# Substitutions in a minibinder against 4-hydroxybenzoyl-CoA thioesterase

A helical phenylalanine, lying beside a strand that is open to backbone pairing, marks this site on the 4-hydroxybenzoyl-CoA thioesterase of Pseudomonadota. The binder is a 63-residue miniprotein. Nothing here is assayed: all structures and all effects on binding are model predictions.

Target: MQHSHFSKSYLVRFSHCDPAGIVYFPQYLVITNWLIEDWFTEGLDIDFNVLINQRKHGLPIVKLECEFLQPSRQGDSLLMNLQVEKIGRSSLTLIIEGSVGGELRMRSRQVLVYTCLISSKSVEIPDHIRTALSASSEGVPS

Starting binder: MDIEILEKIAEPLRDNEGGVFELEDDEDDDYIVVFERKDANSFTLYIYNESFLDDDEIEKLKR

That phenylalanine is the target's F25, initially contacted by the binder's first helix and third strand. The strand also pairs with the backbone of target V62, L64, C66 and F68. Each step alters the binder and is compared with the reference, the best design so far.

## Step 1: F43L/Y48W

The predicted binding outcome for F43L/Y48W is a wash, and the reference stands. In the third strand, binder L43 still meets target F25 and F68, and binder W48 still lies against target K63. Position 43 seems not to need an aromatic ring.

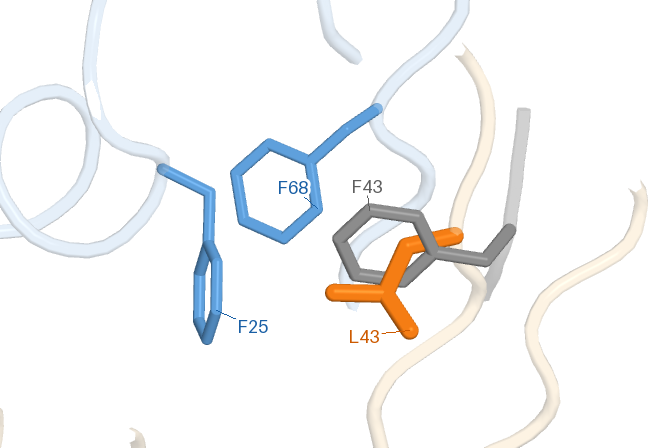
F43L beside target F25 and F68, with the old side chain gray, the new one orange and target residues blue. Throughout, dashed lines are the polar contacts of just the one model drawn; only those that persist from model to model count as bonds in the text.

## Step 2: L6V/L45H/I47E/Y48Q

In the presence of L6V/L45H/I47E/Y48Q, predicted binding appears greatly diminished, and no reliable complex emerges. Binder L45 and I47 ordinarily cover target F68 and L64. Polar replacements probably suit these nonpolar surfaces poorly, although the other substitutions may contribute.

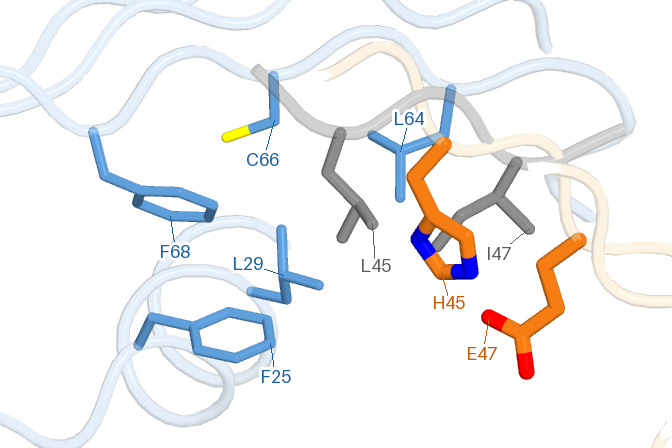
L45H/I47E with target F25, L29, L64, C66 and F68.

## Step 3: L13V/S42I

In this model, L13V/S42I appears to leave the binder better at binding, and it becomes the reference. The smaller helix residue, V13, retains target F25, while strand residue I42 only grazes target F68 and L69. Binder L45 now reaches F25 too, suggesting closer packing there, though binder I3 loosens from target V30.

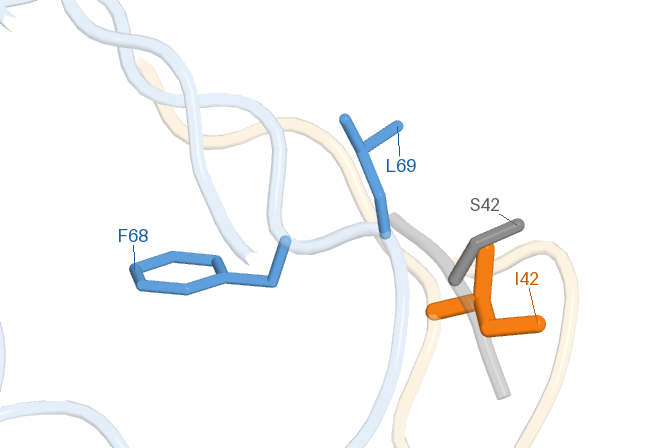
S42I beside target F68 and L69.

## Step 4: I42L/F43M

For I42L/F43M, the computed outcome is a draw, leaving the reference in place. Binder L42 settles against target L69, and M43 preserves the contacts with target F25 and F68. Flexible, nonpolar methionine seems an adequate stand-in for the ring.

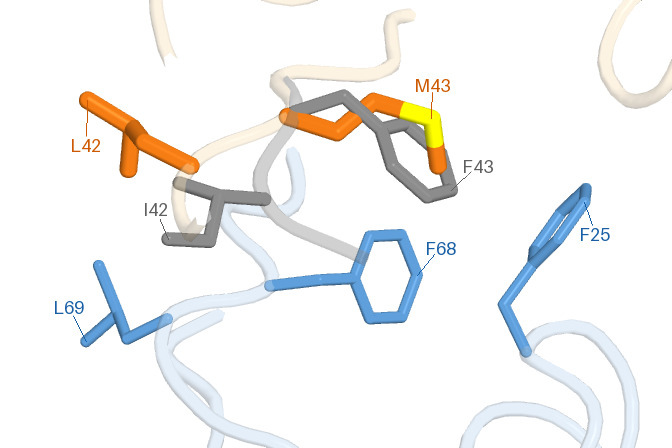
I42L/F43M with target F25, F68 and L69.

## Step 5: I9V/N41Y

With I9V/N41Y, predicted binding appears enhanced, and both substitutions are carried forward. Helix residue V9 rests on target F25, which isoleucine only brushed. In the binder's loop, Y41 replaces a marginal asparagine contact, lying against target I22 and P71 and hydrogen bonding to target D18. Tyrosine offers both a nonpolar face and a polar tip, but either substitution could supply the gain.

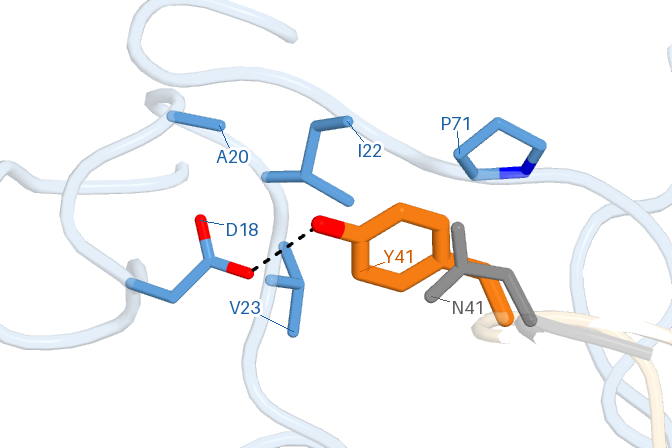
N41Y among target D18, A20, I22, V23 and P71.

## Step 6: L45Y/L53Q

L45Y/L53Q leaves the modelled binder far worse at binding, without a dependable pose. Binder L53, in a loop, scarcely meets target K63, whereas L45 sits against target F25 and F68. The likelier cause is therefore tyrosine's bulk and hydroxyl in that nonpolar space.

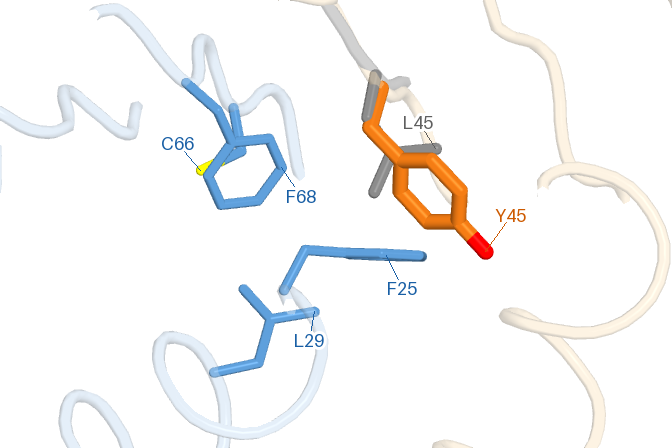
L45Y with target F25, L29, C66 and F68.

## Step 7: F43M/T44N/Y46F/F52W

The predicted outcome for F43M/T44N/Y46F/F52W is again a wash, so none is retained. Binder M43 keeps target F25 and F68, N44 remains peripheral, and F46 keeps target E65. Loop residue W52 covers target V62 and V113 as phenylalanine did, suggesting room for a larger ring.

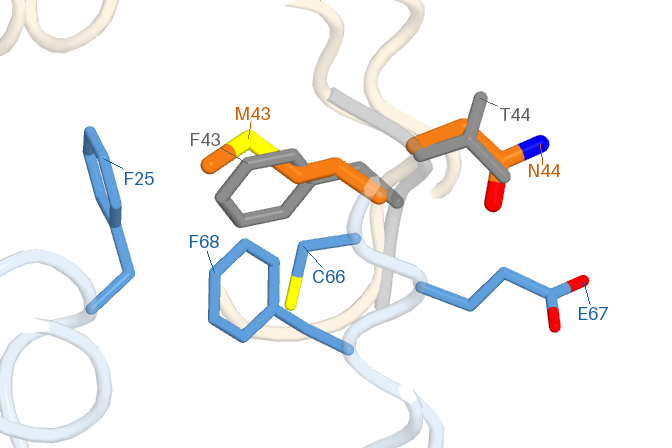
F43M/T44N with target F25, C66, E67 and F68.

## Step 8: E24Q/Y46A

In the presence of E24Q/Y46A, computed binding improves, giving a new reference. Binder position 24, in the first strand, has no persistent target contact before or after. Alanine at 46 largely vacates target E65, and binder Y48 now lies against that glutamate. Removing one ring may let its neighbour fit better, though the effect is not isolated.

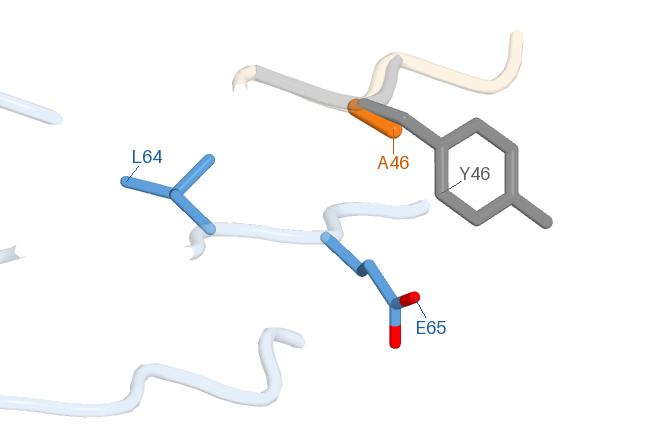
Y46A beside target L64 and E65.

## Step 9: I3T/Y41W/I42F/F52I

In this model, I3T/Y41W/I42F/F52I makes the binder much worse at binding. Binder W41 keeps target P71 but gives up I22 and the hydrogen bond to D18, while binder I52 keeps target V62 but not V113. Binder T3 loses a faint contact with target V30, and Y48 leaves target E65. These losses apparently outweigh binder F42's packing against target E67 and L69.

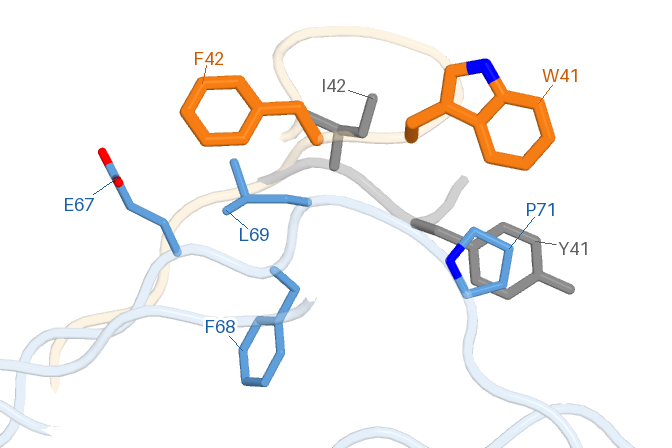
Y41W/I42F with target E67, F68, L69 and P71, the old binder laid onto the new pose.

## Step 10: L6F/R14K/L45H/Y48N

The predicted result of L6F/R14K/L45H/Y48N is a heavy loss, with no convincing complex. In the reference, binder L6 contacts target L29, R14 skims target Y24, and Y48 hydrogen bonds to target E65. Histidine again replaces the nonpolar L45, a plausible cause, but several contacts are disturbed together.

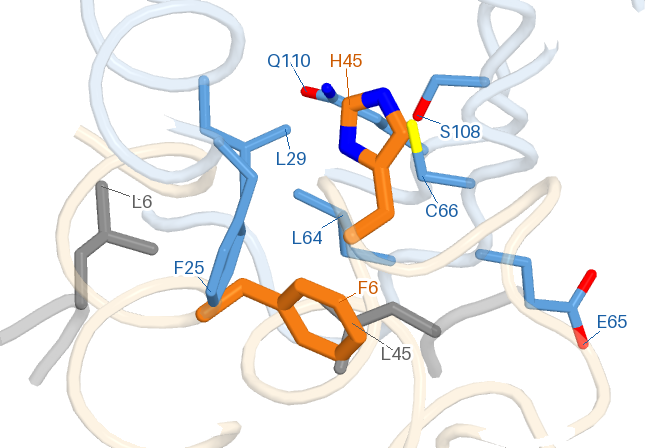
L6F/L45H laid onto the earlier pose, near target F25, L29, L64, E65 and C66.

## Step 11: Y41M/Y48F/N49Q/F52Y

With Y41M/Y48F/N49Q/F52Y, modelled binding appears sharply diminished. Binder Q49 and Y52 preserve their predecessors' contacts. Binder M41 still covers target I22 and P71, and F48 still meets target K63, but the hydrogen bonds to target D18 and E65 are gone. The two tyrosine hydroxyls may matter, at least jointly.

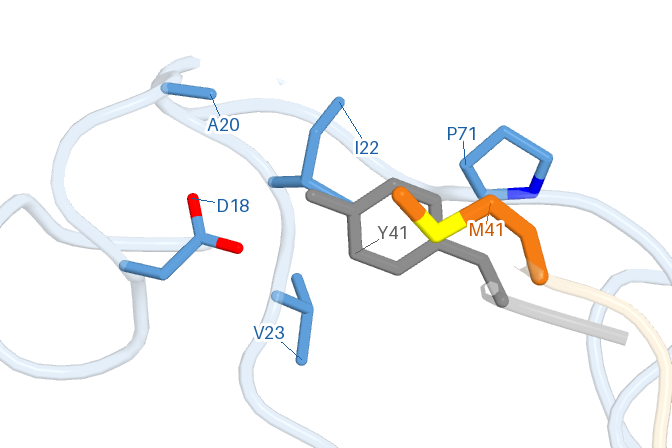
Y41M among target D18, A20, I22, V23 and P71.

## Step 12: D30L/I42A/N49E/F52Y

D30L/I42A/N49E/F52Y leaves the binder no better or worse in the prediction, and the reference stands. Binder L30 stays clear of the target, A42 meets target L69, E49 keeps the pairing with target V62, and Y52 covers target V62 and V113. Binder M1 shifts from target N33 toward the strand. Binder V9 leaves target F25 and Y41 loses its bond to target D18, so that bond seems not to be indispensable.

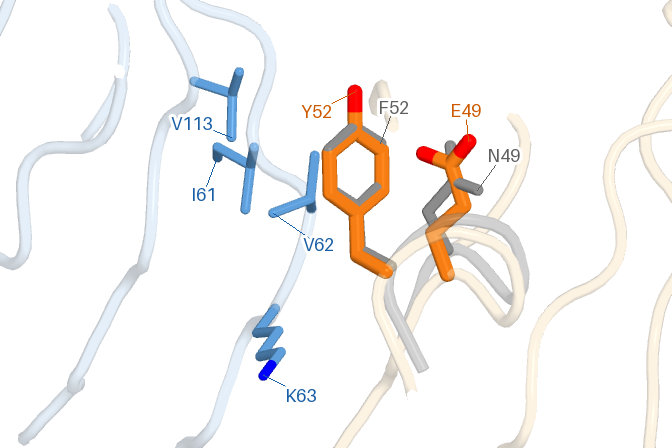
N49E/F52Y with target I61, V62, K63 and V113.

## Step 13: F43K/I47K

For F43K/I47K, the predicted outcome is a large loss, and no credible pose is found. Binder F43 faces target F25 and F68, and I47 faces target L64. Lysines here would probably bury charge against nonpolar side chains.

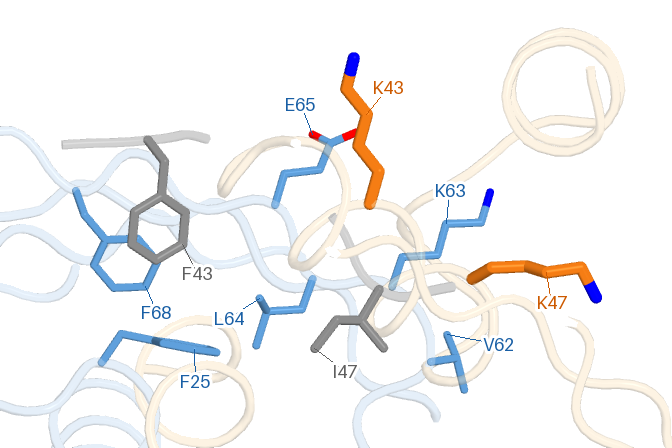
F43K/I47K laid onto the earlier pose, near target F25, V62, L64 and F68.

## Step 14: I5L/D28G/N49E/D54T

In the presence of I5L/D28G/N49E/D54T, predicted binding appears enhanced, and this design becomes the reference. Binder positions 5, 28 and 54 make no lasting target contact, and E49 pairs with target V62 as asparagine did. Elsewhere, binder E7 gains a hydrogen bond to target Y24, which binder A10 also contacts. The helix may sit better, but the substituted residues' own contacts do not explain the gain.

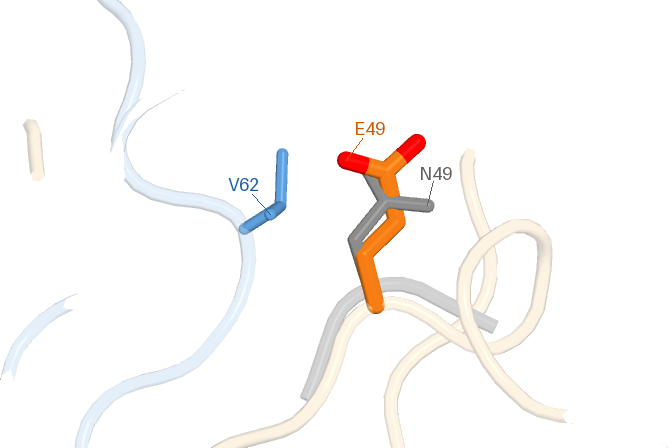
N49E beside target V62.

## Step 15: T44Q/E49R

In this model, T44Q/E49R leaves binding about the same and is not kept. Binder Q44, like threonine, only skirts target C66 and E67. Binder R49 holds target V62 despite the charge reversal, consistent with a position that works mainly through its backbone.

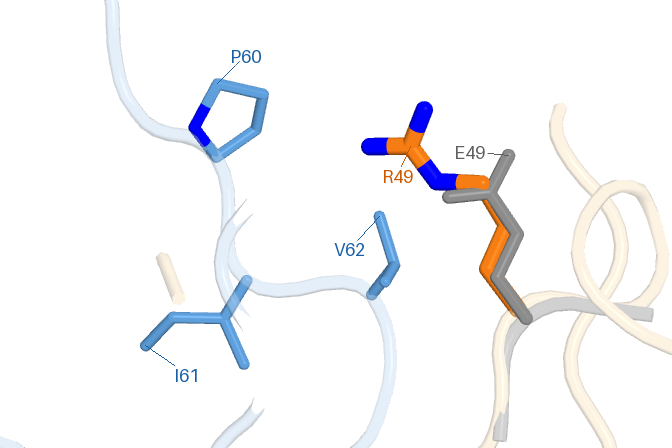
E49R beside target P60, I61 and V62.

## Step 16: A10K/T44I

The computed outcome for A10K/T44I is a severe loss, with no reliable placement on the target. Binder position 44 is peripheral and has tolerated other changes, whereas A10 sits against target Y24 and F25. A long, charged side chain there plausibly crowds the helix away.

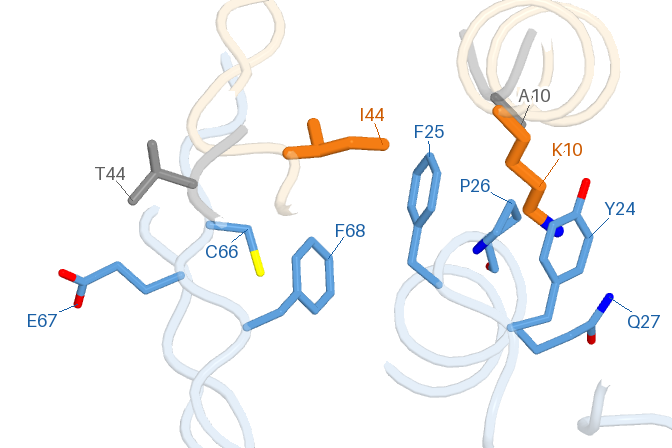
A10K/T44I laid onto the earlier pose, near target Y24, F25, C66 and E67.

## Step 17: I3V/A10E/Y41F/I42V

With I3V/A10E/Y41F/I42V, predicted binding appears diminished. The binder's shorter V3 and V42 loosen from target V30 and L69, and F41 cannot hydrogen bond to target D18. Binder E10 reaches target P26 as well as Y24 and F25, but brings charge to a largely nonpolar patch. Any of these may contribute.

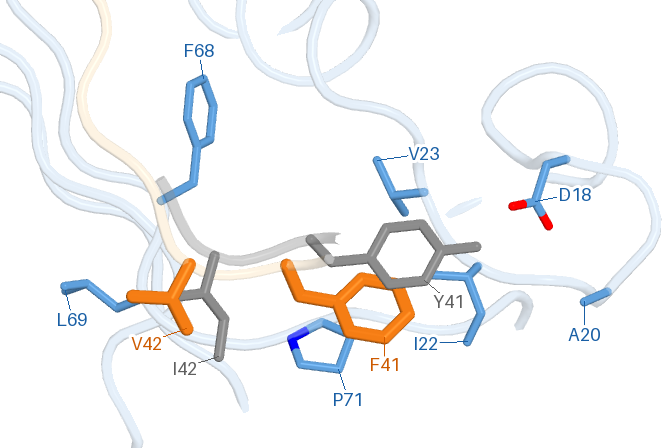
Y41F/I42V with target D18, I22, F68, L69 and P71.

## Step 18: L6E/L53F

L6E/L53F leaves the modelled binder far worse at binding, with no trustworthy pose. Binder L6 rests on target L29, a poor partner for a carboxylate. This seems the likelier cause, although L53, only lightly in contact with target K63, is also altered in an earlier failure.

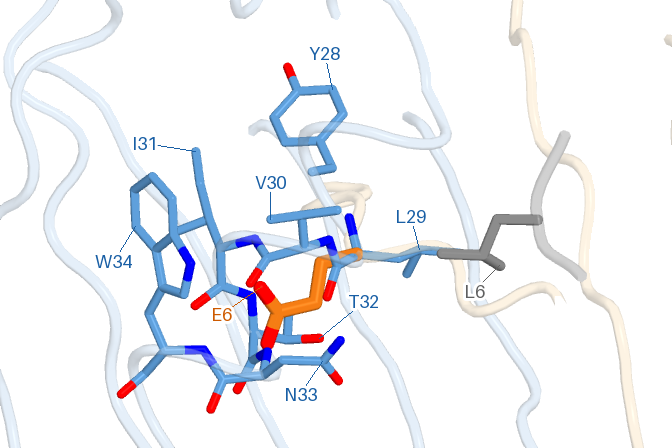
L6E laid onto the earlier pose, near target Y28, L29, V30 and N33.

## The final design

The best design is that of step 14, combining I5L/I9V/L13V/E24Q/D28G/N41Y/S42I/Y46A/N49E/D54T. Its predicted binding is far better than that of the start, and its interface is modelled with confidence.

Final binder: MDIELLEKVAEPVRDNEGGVFELQDDEGDDYIVVFERKDAYIFTLAIYEESFLTDDEIEKLKR

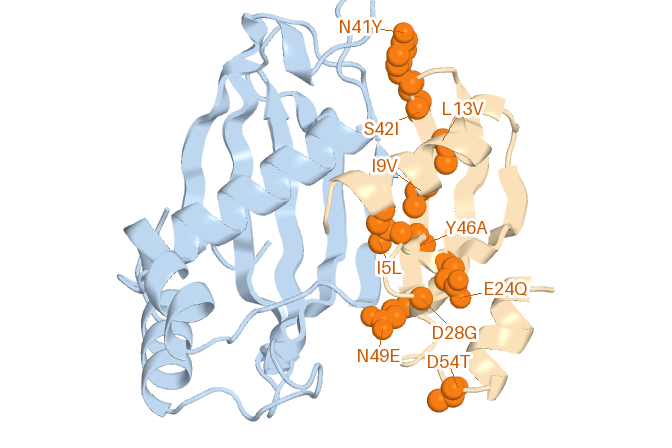
The final complex, with the target pale blue, the binder pale orange and side chains differing from the start as orange spheres.

## What this target asks of a binder

The predictions favor a strand paired with the target's backbone through binder positions 43, 45, 47 and 49, presenting a nonpolar face to target F25, L64 and F68. Position 43 accepts phenylalanine, leucine or methionine, while 45 and 47 fare best as leucine and isoleucine. On the binder's helix, compact residues at 9, 10 and 13 suit target F25, leucine at 6 suits target L29, and glutamate at 7 can bond to target Y24.

At the margins, the model favors tyrosine at binder position 41 for target D18, I22 and P71, tyrosine at 48 with a small neighbour at 46 for target K63 and E65, and an aromatic ring at 52 for target V62 and V113. Binder positions 42, 44 and 49 appear permissive. Because substitutions always come in groups, these assignments remain inferences. The clearest features to avoid are charge at binder positions 6, 10, 43 and 47, and a polar ring at 45.